The target is a lipocalin-like domain-containing protein from Bacteroidales.

Target sequence: MKNFTLIACLTLGLISCSNTGYEKKIPGSWCEPIPGRAQDVQGIKFQKDGKASSINMATLQYKSWKINGKTLILEGESTGNRQTLHFSDTLNIIQLDKDQLILKKGVGYQIHYKRYN

Starting minibinder: EEVYEDENDIVYSKFKLSGDSGLVEAAVEDENGNLLSTIHTPVKPEDLKDPEARKKVRELIKEDAKEFKEEQQ

The two are predicted to dock like this:
């Protein structure tokens, strides 16, 4: 008499669906603490239509954004020394989820934003 | 990273560089110590190479801060 207890191994094809929806996740306000002022924040508001604006950064005014793969491209204007200059920043998205946006520029510069309401 | 105060125009300043470009950031307060805004000025590594170069950058952002505060009043 032989008994085989078959353990039903569900094939865990948790072939996880890669999320490609950075454009759908990034809208909203993203802020960091201002150094030395723990109660104050600065950051970027991203609108669904590709517009951007700055939060508490009077002379670094973001205007628009777009995403190309894992790259965030920010356009804006910088005012200082009696001039206004256009800029375009290209940043790597290291992490983007409902609560965190981590951006990298170059080899050592990272910005850690949290979603702000 | 440097912190200094000038008649409540600048409470904090910080140099941020990434490769061959960066920003100096300052927090500007009103007379009661409430944040009005941060302001930013582009810098390059040569602007930070020695104390004299850094002093010129600090004077530049102090002038920008004064202009910003005058616009608030």
């Amino acid at each position: 008499m032989k008994n085989f207890t078959l353990i039903a191994c569900l094939t865990l094809g948790l072939i996880s669906c890669s999320n490609t929806g950075y454009e759908k996740k990034i809208p909203g306000s993203w802020c960091e603490p201002i150094p030395g002022r723990a109660q104050d924040v600065q950051g970027i508001k991203f609108q669904k239509d590709g517009k951007a604006s700055s939060i508490n950064m009077a002379t670094l005014q973001y205007k628009s954004w777009k995403i190309n793969g894992k790259t965030l491209i920010l356009e804006g204007e910088s005012t200082g020394n009696r001039q206004t200059l256009h800029f375009s920043d290209t940043l790597n998205i290291i992490q983007l989820d409902k609560d965190q946006l981590i951006l990298k520029k170059g080899v050592g510069y990272q910005i850690h934003y949290k979603r702000y309401n | 990273e440097e912190v200094y105060e000038d008649e409540n125009d600048i409470v904090y300043s910080k140099f941020k560089l990434s490769g061959d470009s960066g920003l100096v950031e300052a927090a500007v307060e009103d007379e009661n110590g409430n944040l009005l805004s941060t302001i930013h000025t582009p810098v390059k590594p040569e602007d930070l190479k020695d104390p004299e170069a850094r002093k010129k950058v600090r004077e530049l952002i102090k002038e920008d801060a004064k202009e910003f505060k005058e616009e608030q009043q």

All structures and binding effects here come from computation rather than measurement.

Is the mutant with binder swaps Phe15 to Arg and Lys16 to Pro a stronger binder than the starting design?

Prediction: Yes, stronger. Neither old residue, both on strand 2, touches the target steadily. Arg15 forms a salt bridge with target Glu32 and lies against Tyr109, while Pro16 rests on target Lys105 and Tyr109. Either swap could account for the gain. This mutant becomes the reference, the best design so far, on which new swaps are made.

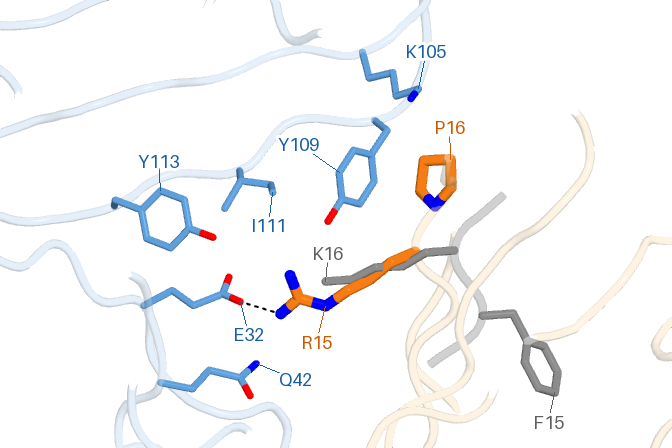
Phe15 to Arg and Lys16 to Pro, with old side chains gray, new ones orange, and target residues, including Glu32, Lys105 and Tyr109, blue. Here and below, any dashes link polar atoms that lie close in one sampled model; the text follows the consensus of the predictions, so the two can differ.

Are Leu17 to Glu, Ala26 to Tyr and Thr38 to Val together likely to strengthen binding?

Prediction: No, they probably weaken it greatly. The mutant cannot be placed reliably on the target. In the reference, Leu17 touches target Phe87, and Thr38 on strand 4 hydrogen-bonds to target Gln42, Asn56 and Ala58. Losing threonine's hydroxyl or putting a charge beside Phe87 could hurt, but neither is isolated.

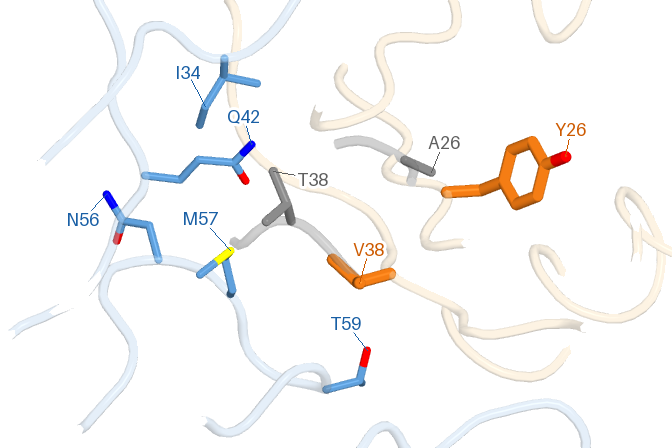
Thr38 to Val and Ala26 to Tyr, with target Ile34, Gln42 and Asn56.

Would Ser37 to Met, Pro42 to Asn and Phe68 to Ile be considered an affinity-maturing combination?

Prediction: No, it erodes affinity sharply, and the bound arrangement becomes uncertain. All three original residues engage the target: Ser37 hydrogen-bonds to its backbone at Asn56 and Ala58, Pro42 meets its Gly80 and Leu85, and Phe68 covers its Ala58. Any of these could matter.

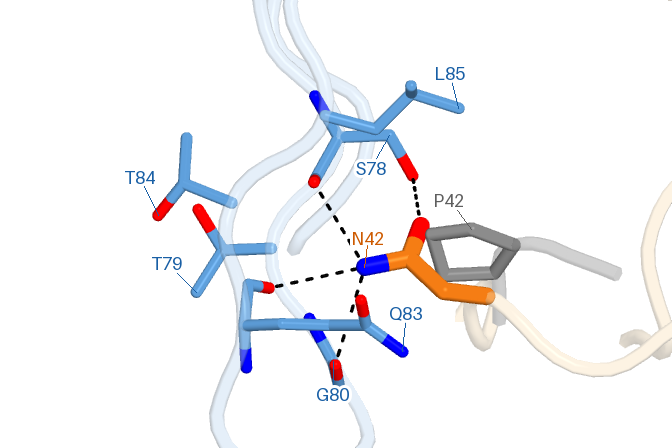
Pro42 to Asn, with target Ser78, Gly80 and Leu85.

Suppose Glu25 to Lys were introduced into the binder. What would happen to its binding?

Prediction: It would probably weaken severely. Glu25, on strand 3, hydrogen-bonds to target Gln42. Lysine cannot accept a hydrogen bond as glutamate does, a plausible cause, though no trustworthy complex emerges to check it against.

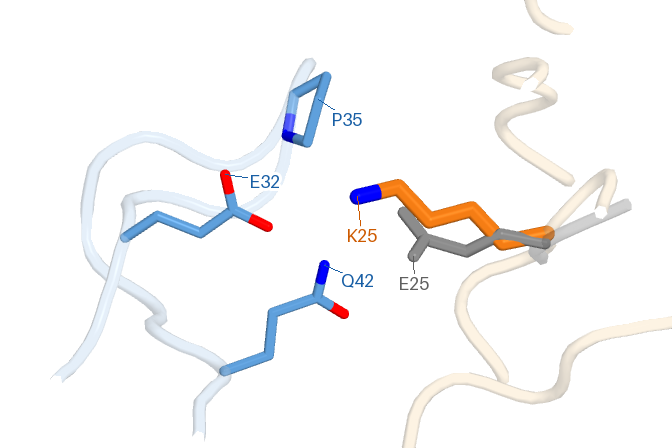
Glu25 to Lys, with target Glu32, Pro35 and Gln42.

Do Glu1 to Gln, Val24 to Ile and Glu67 to Ser affect how the binder binds the target?

Prediction: They seem to: binding improves. Position 1 goes from grazing target Gly108 to grazing Pro35 and Tyr109, and the other two make no lasting contact before or after. These contacts explain little, although elsewhere binder Glu25 now meets target Pro35, and binder Thr41 meets target Gly80 and Asn81. All three swaps join the reference.

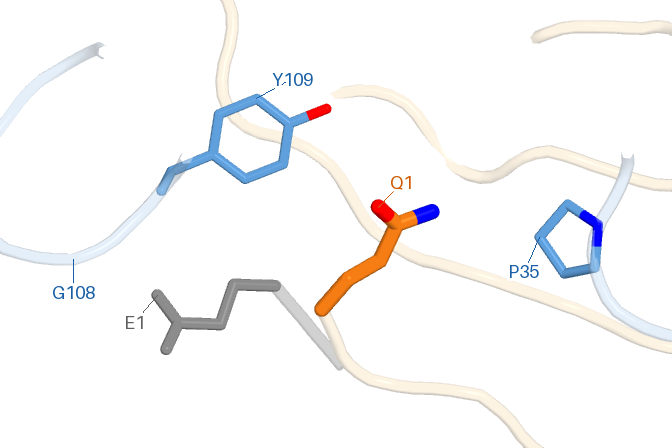
Glu1 to Gln, with target Pro35, Gly108 and Tyr109.

Is the mutant with Pro16 to Ser, Glu25 to Ala and Ala27 to Trp a stronger binder than the reference?

Prediction: No, much weaker. Ser16 only skims target Lys105 and Tyr109, where proline sits snugly, and Ala25 gives up the hydrogen bond to target Gln42. Trp27 reaches target Gly36 and Arg37, apparently without making up the difference.

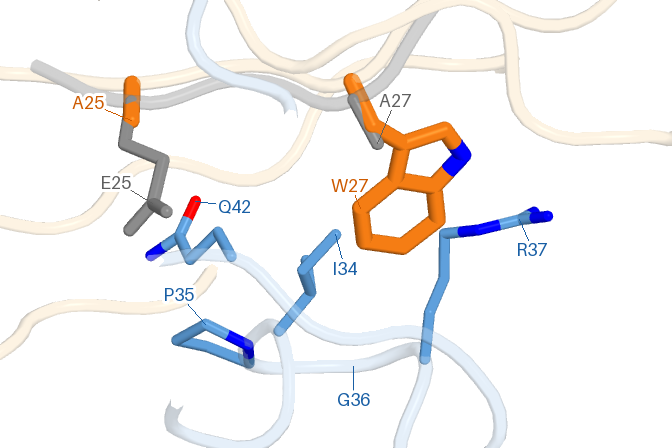
Ala27 to Trp and Glu25 to Ala, with target Gly36, Arg37 and Gln42.

Are Ser18 to Pro, Glu29 to Arg and Ile39 to Ala likely to strengthen binding?

Prediction: No, they probably weaken it greatly. Glu29's salt bridge with target Arg37 gives way to two neighboring positive charges, and the short Ala39 hardly reaches target Thr59. These losses may outweigh Arg29's new bridge to target Asp40 and Pro18's contact with target Asp89.

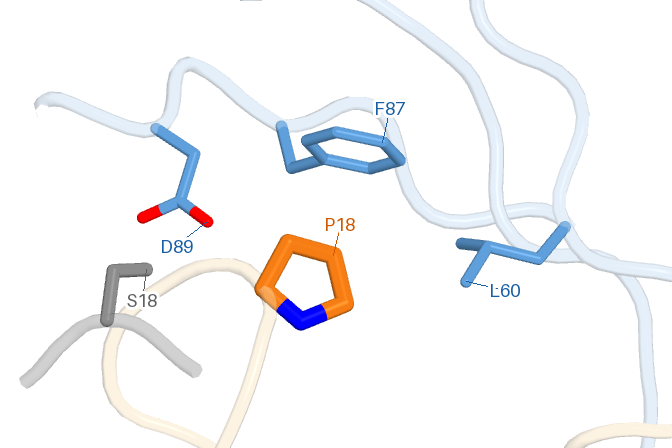
Ser18 to Pro, with target Leu60, Phe87 and Asp89.

Would Ala27 to Ser, Glu29 to Lys and Glu63 to Asp count as affinity-maturing?

Prediction: No, they erode affinity. Positions 27 and 63 have only marginal contacts to lose. The likeliest cause is Lys29, which replaces attraction to target Arg37 with repulsion. Binder Leu35 also loses contact with that arginine, as it does in the Arg29 mutant.

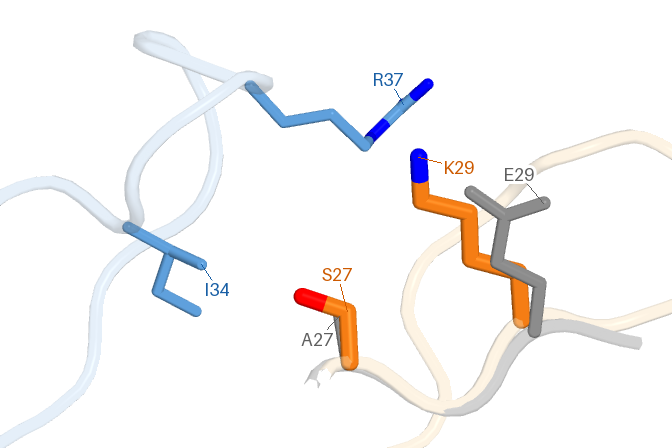
Glu29 to Lys and Ala27 to Ser, with target Ile34 and Arg37.

Suppose Glu25 to Lys were introduced again, now into the updated reference. What would happen?

Prediction: Binding would probably weaken severely. Lys25 still touches target Pro35 but loses the bond to Gln42, and binder Arg15 shifts its salt bridge from target Glu32 to Asp89. Glutamate's hydrogen bond seems worth the cost of lying near the target's negative Glu32.

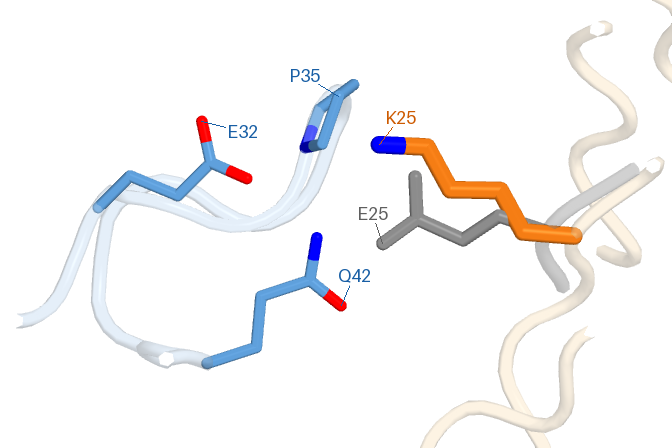
Glu25 to Lys, beside target Glu32, Pro35 and Gln42.

Does Ser18 to Phe affect how the binder binds?

Prediction: It seems to: binding weakens. Serine lightly touches target Phe87, Ser88, Asp89 and Lys105, whereas phenylalanine settles against Phe87 alone. A large nonpolar ring may be a poor match for this mostly polar patch.

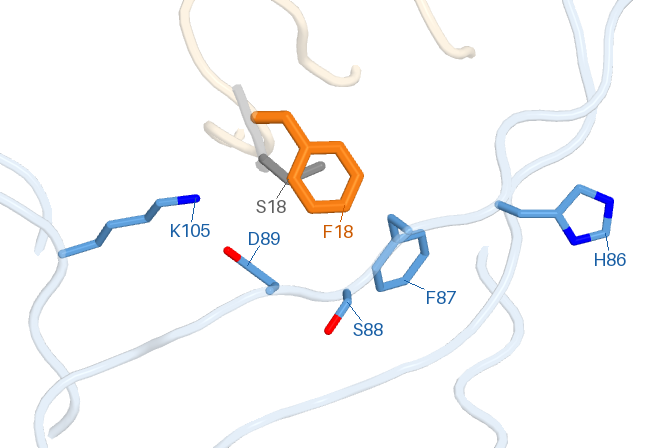
Ser18 to Phe, with target Phe87, Ser88, Asp89 and Lys105.

Is the mutant with Ala27 to Val and Asp47 to Ala a stronger binder than the reference?

Prediction: No, weaker. Val27 still only brushes the target's loop around Ile34 and Arg37, and Ala47 loses a faint contact with target Asn81. Backbone hydrogen bonds to target Lys105 and Ser78 disappear elsewhere, suggesting a shifted fit that cannot be assigned to either swap.

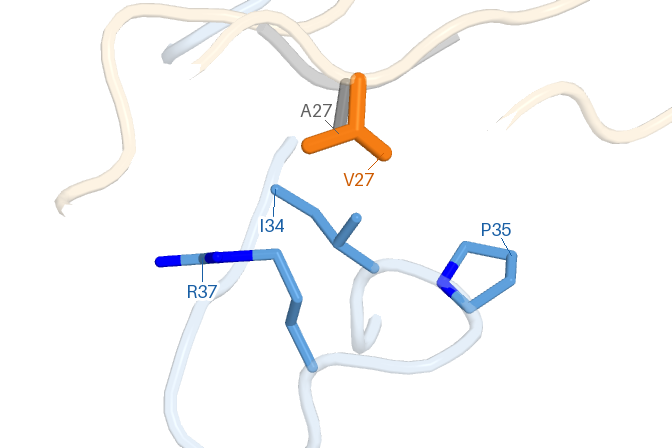
Ala27 to Val, with target Ile34, Pro35 and Arg37.

Is Pro16 to Lys likely to strengthen binding?

Prediction: No, it probably weakens it greatly. Restoring the original lysine keeps contact with target Tyr109 but loses Lys105. Since binder Arg15 stays, proline appears to matter in its own right, perhaps by stiffening the backbone and offering an uncharged surface to the target's lysine.

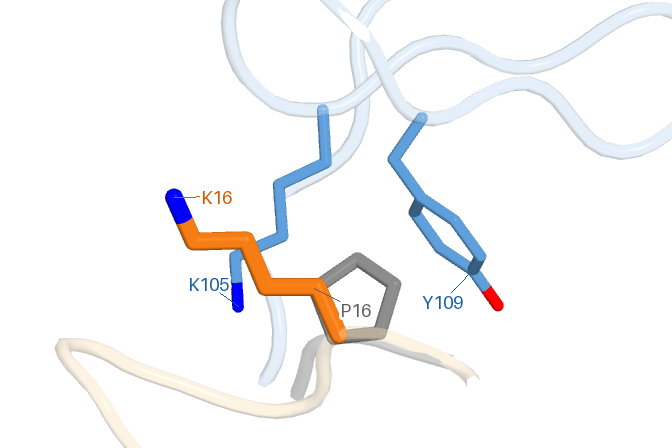
Pro16 to Lys, with target Lys105 and Tyr109.

Would Gln1 to Glu with Pro42 to Met be considered an affinity-maturing change?

Prediction: No, it erodes affinity sharply. Pro42 nestles among target Ser78, Gly80, Gln83 and Leu85, while methionine retains only Ser78. Glu1 loses merely glancing contacts, so position 42 looks the likelier cause.

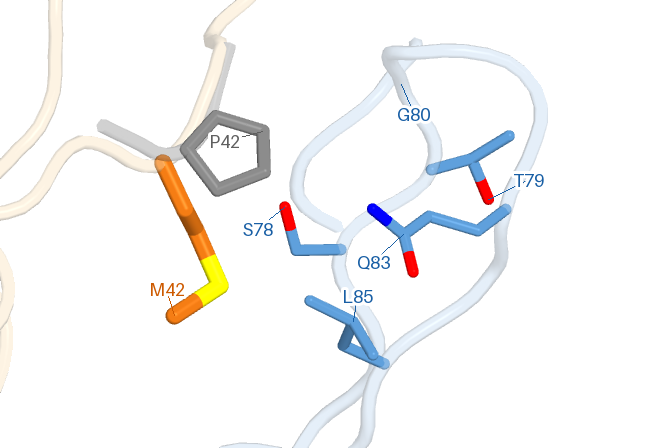
Pro42 to Met, with target Ser78, Gly80, Gln83 and Leu85.

Suppose Pro42 to Met were introduced alone. What would happen to binding?

Prediction: It would probably weaken severely, so this swap suffices by itself. Met42 again keeps only target Ser78, and neighboring binder residues His40 and Thr41 lose contacts too. Proline's compact ring seems to seat strand 4 in a way a flexible chain cannot.

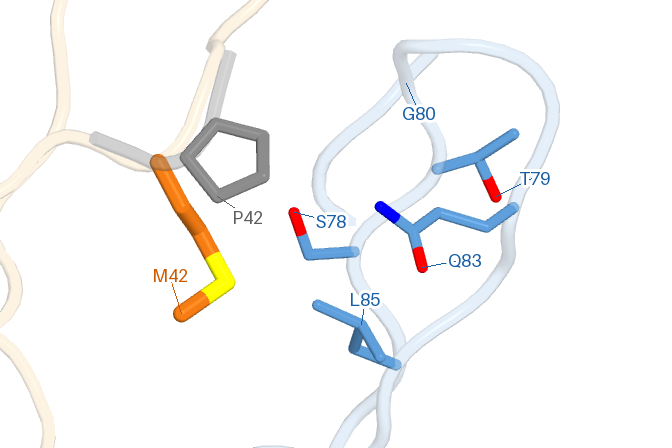
Pro42 to Met, beside target Ser78, Gly80 and Leu85.

Does Ser18 to Asp affect how the binder binds the target?

Prediction: It seems to: binding improves. Where serine makes only light contact, Asp18 forms a salt bridge with target Lys105, hydrogen-bonds to the side chain and backbone of target Thr90, and pairs backbones with target Ser88. These bonds apparently outweigh repulsion from target Asp89. The swap joins the reference.

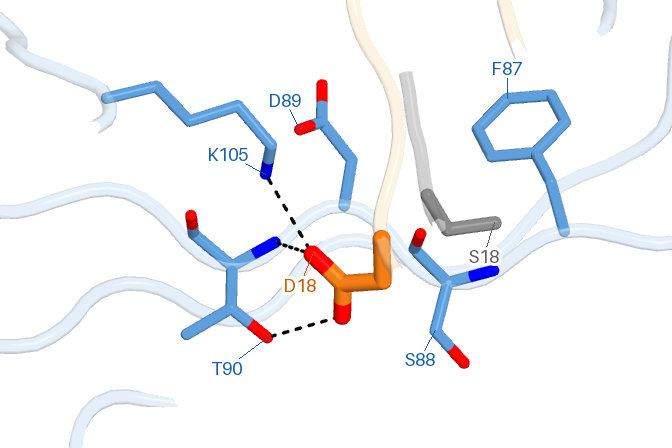
Ser18 to Asp, with target Ser88, Asp89, Thr90 and Lys105.

Is the Leu35 to Phe mutant a stronger binder than the reference?

Prediction: No, about equivalent. Either side chain in this binder loop lies against target Ile34, Arg37 and Asp40. The ring also reaches target Asn56, with no evident benefit, so leucine stays.

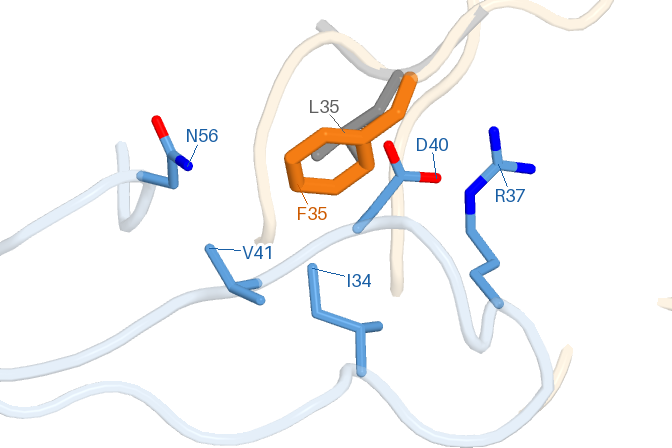
Leu35 to Phe, with target Ile34, Arg37, Asp40 and Asn56.

Are Ala27 to Trp and Ile39 to Tyr likely to strengthen binding?

Prediction: No, they probably weaken it greatly. Trp27 presses against target Ile34 and Pro35, and Tyr39 keeps isoleucine's contact with target Thr59. However, binder Ser37 and Asp64 lose hydrogen bonds to the target backbone at Asn56 and Asn81, respectively. The added bulk may displace these neighboring parts of the interface.

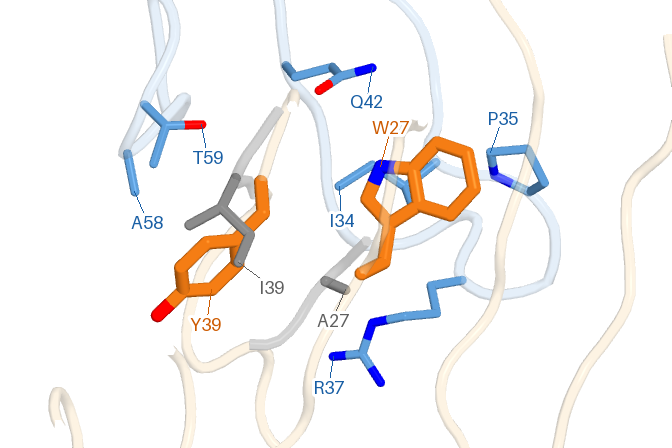
Ala27 to Trp and Ile39 to Tyr, with target Ile34, Pro35 and Thr59.

The best design overall carries Glu1 to Gln, Phe15 to Arg, Lys16 to Pro, Ser18 to Asp, Val24 to Ile and Glu67 to Ser. Its interface is modelled with confidence, and it is predicted to bind far better than the start.

Final sequence: QEVYEDENDIVYSKRPLDGDSGLIEAAVEDENGNLLSTIHTPVKPEDLKDPEARKKVRELIKEDAKSFKEEQQ

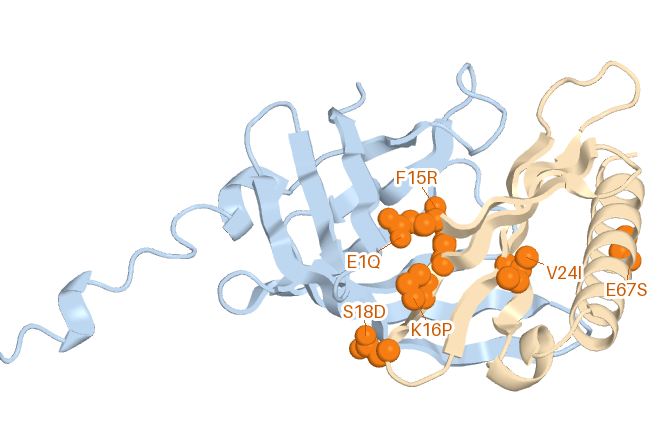
The final complex, with the target pale blue, the binder pale orange and side chains that differ from the start as orange spheres.

The predictions favor a binder whose strand 2 offers Arg15 to target Glu32, a compact Pro16 to target Lys105 and Tyr109, and a short, acidic Asp18 to target Thr90 and Lys105. On strand 3, they favor glutamates at 25 and 29, facing target Gln42 and Arg37. Strand 4 supplies hydrogen bonds along target Asn56 to Thr59 through Ser37, Thr38 and His40, with Ile39 and Pro42 providing close packing. Position 35 accepts leucine or phenylalanine.

Single swaps argue against lysine at binder positions 16 and 25, phenylalanine at 18 and methionine at 42. Combined swaps suggest, less firmly, avoiding positive charge at 29, anything larger than alanine at 27, and loss of the hydroxyls at 37 and 38. Overall, predicted binding benefits more from matched charges, hydrogen bonds and well-seated prolines than from added bulk.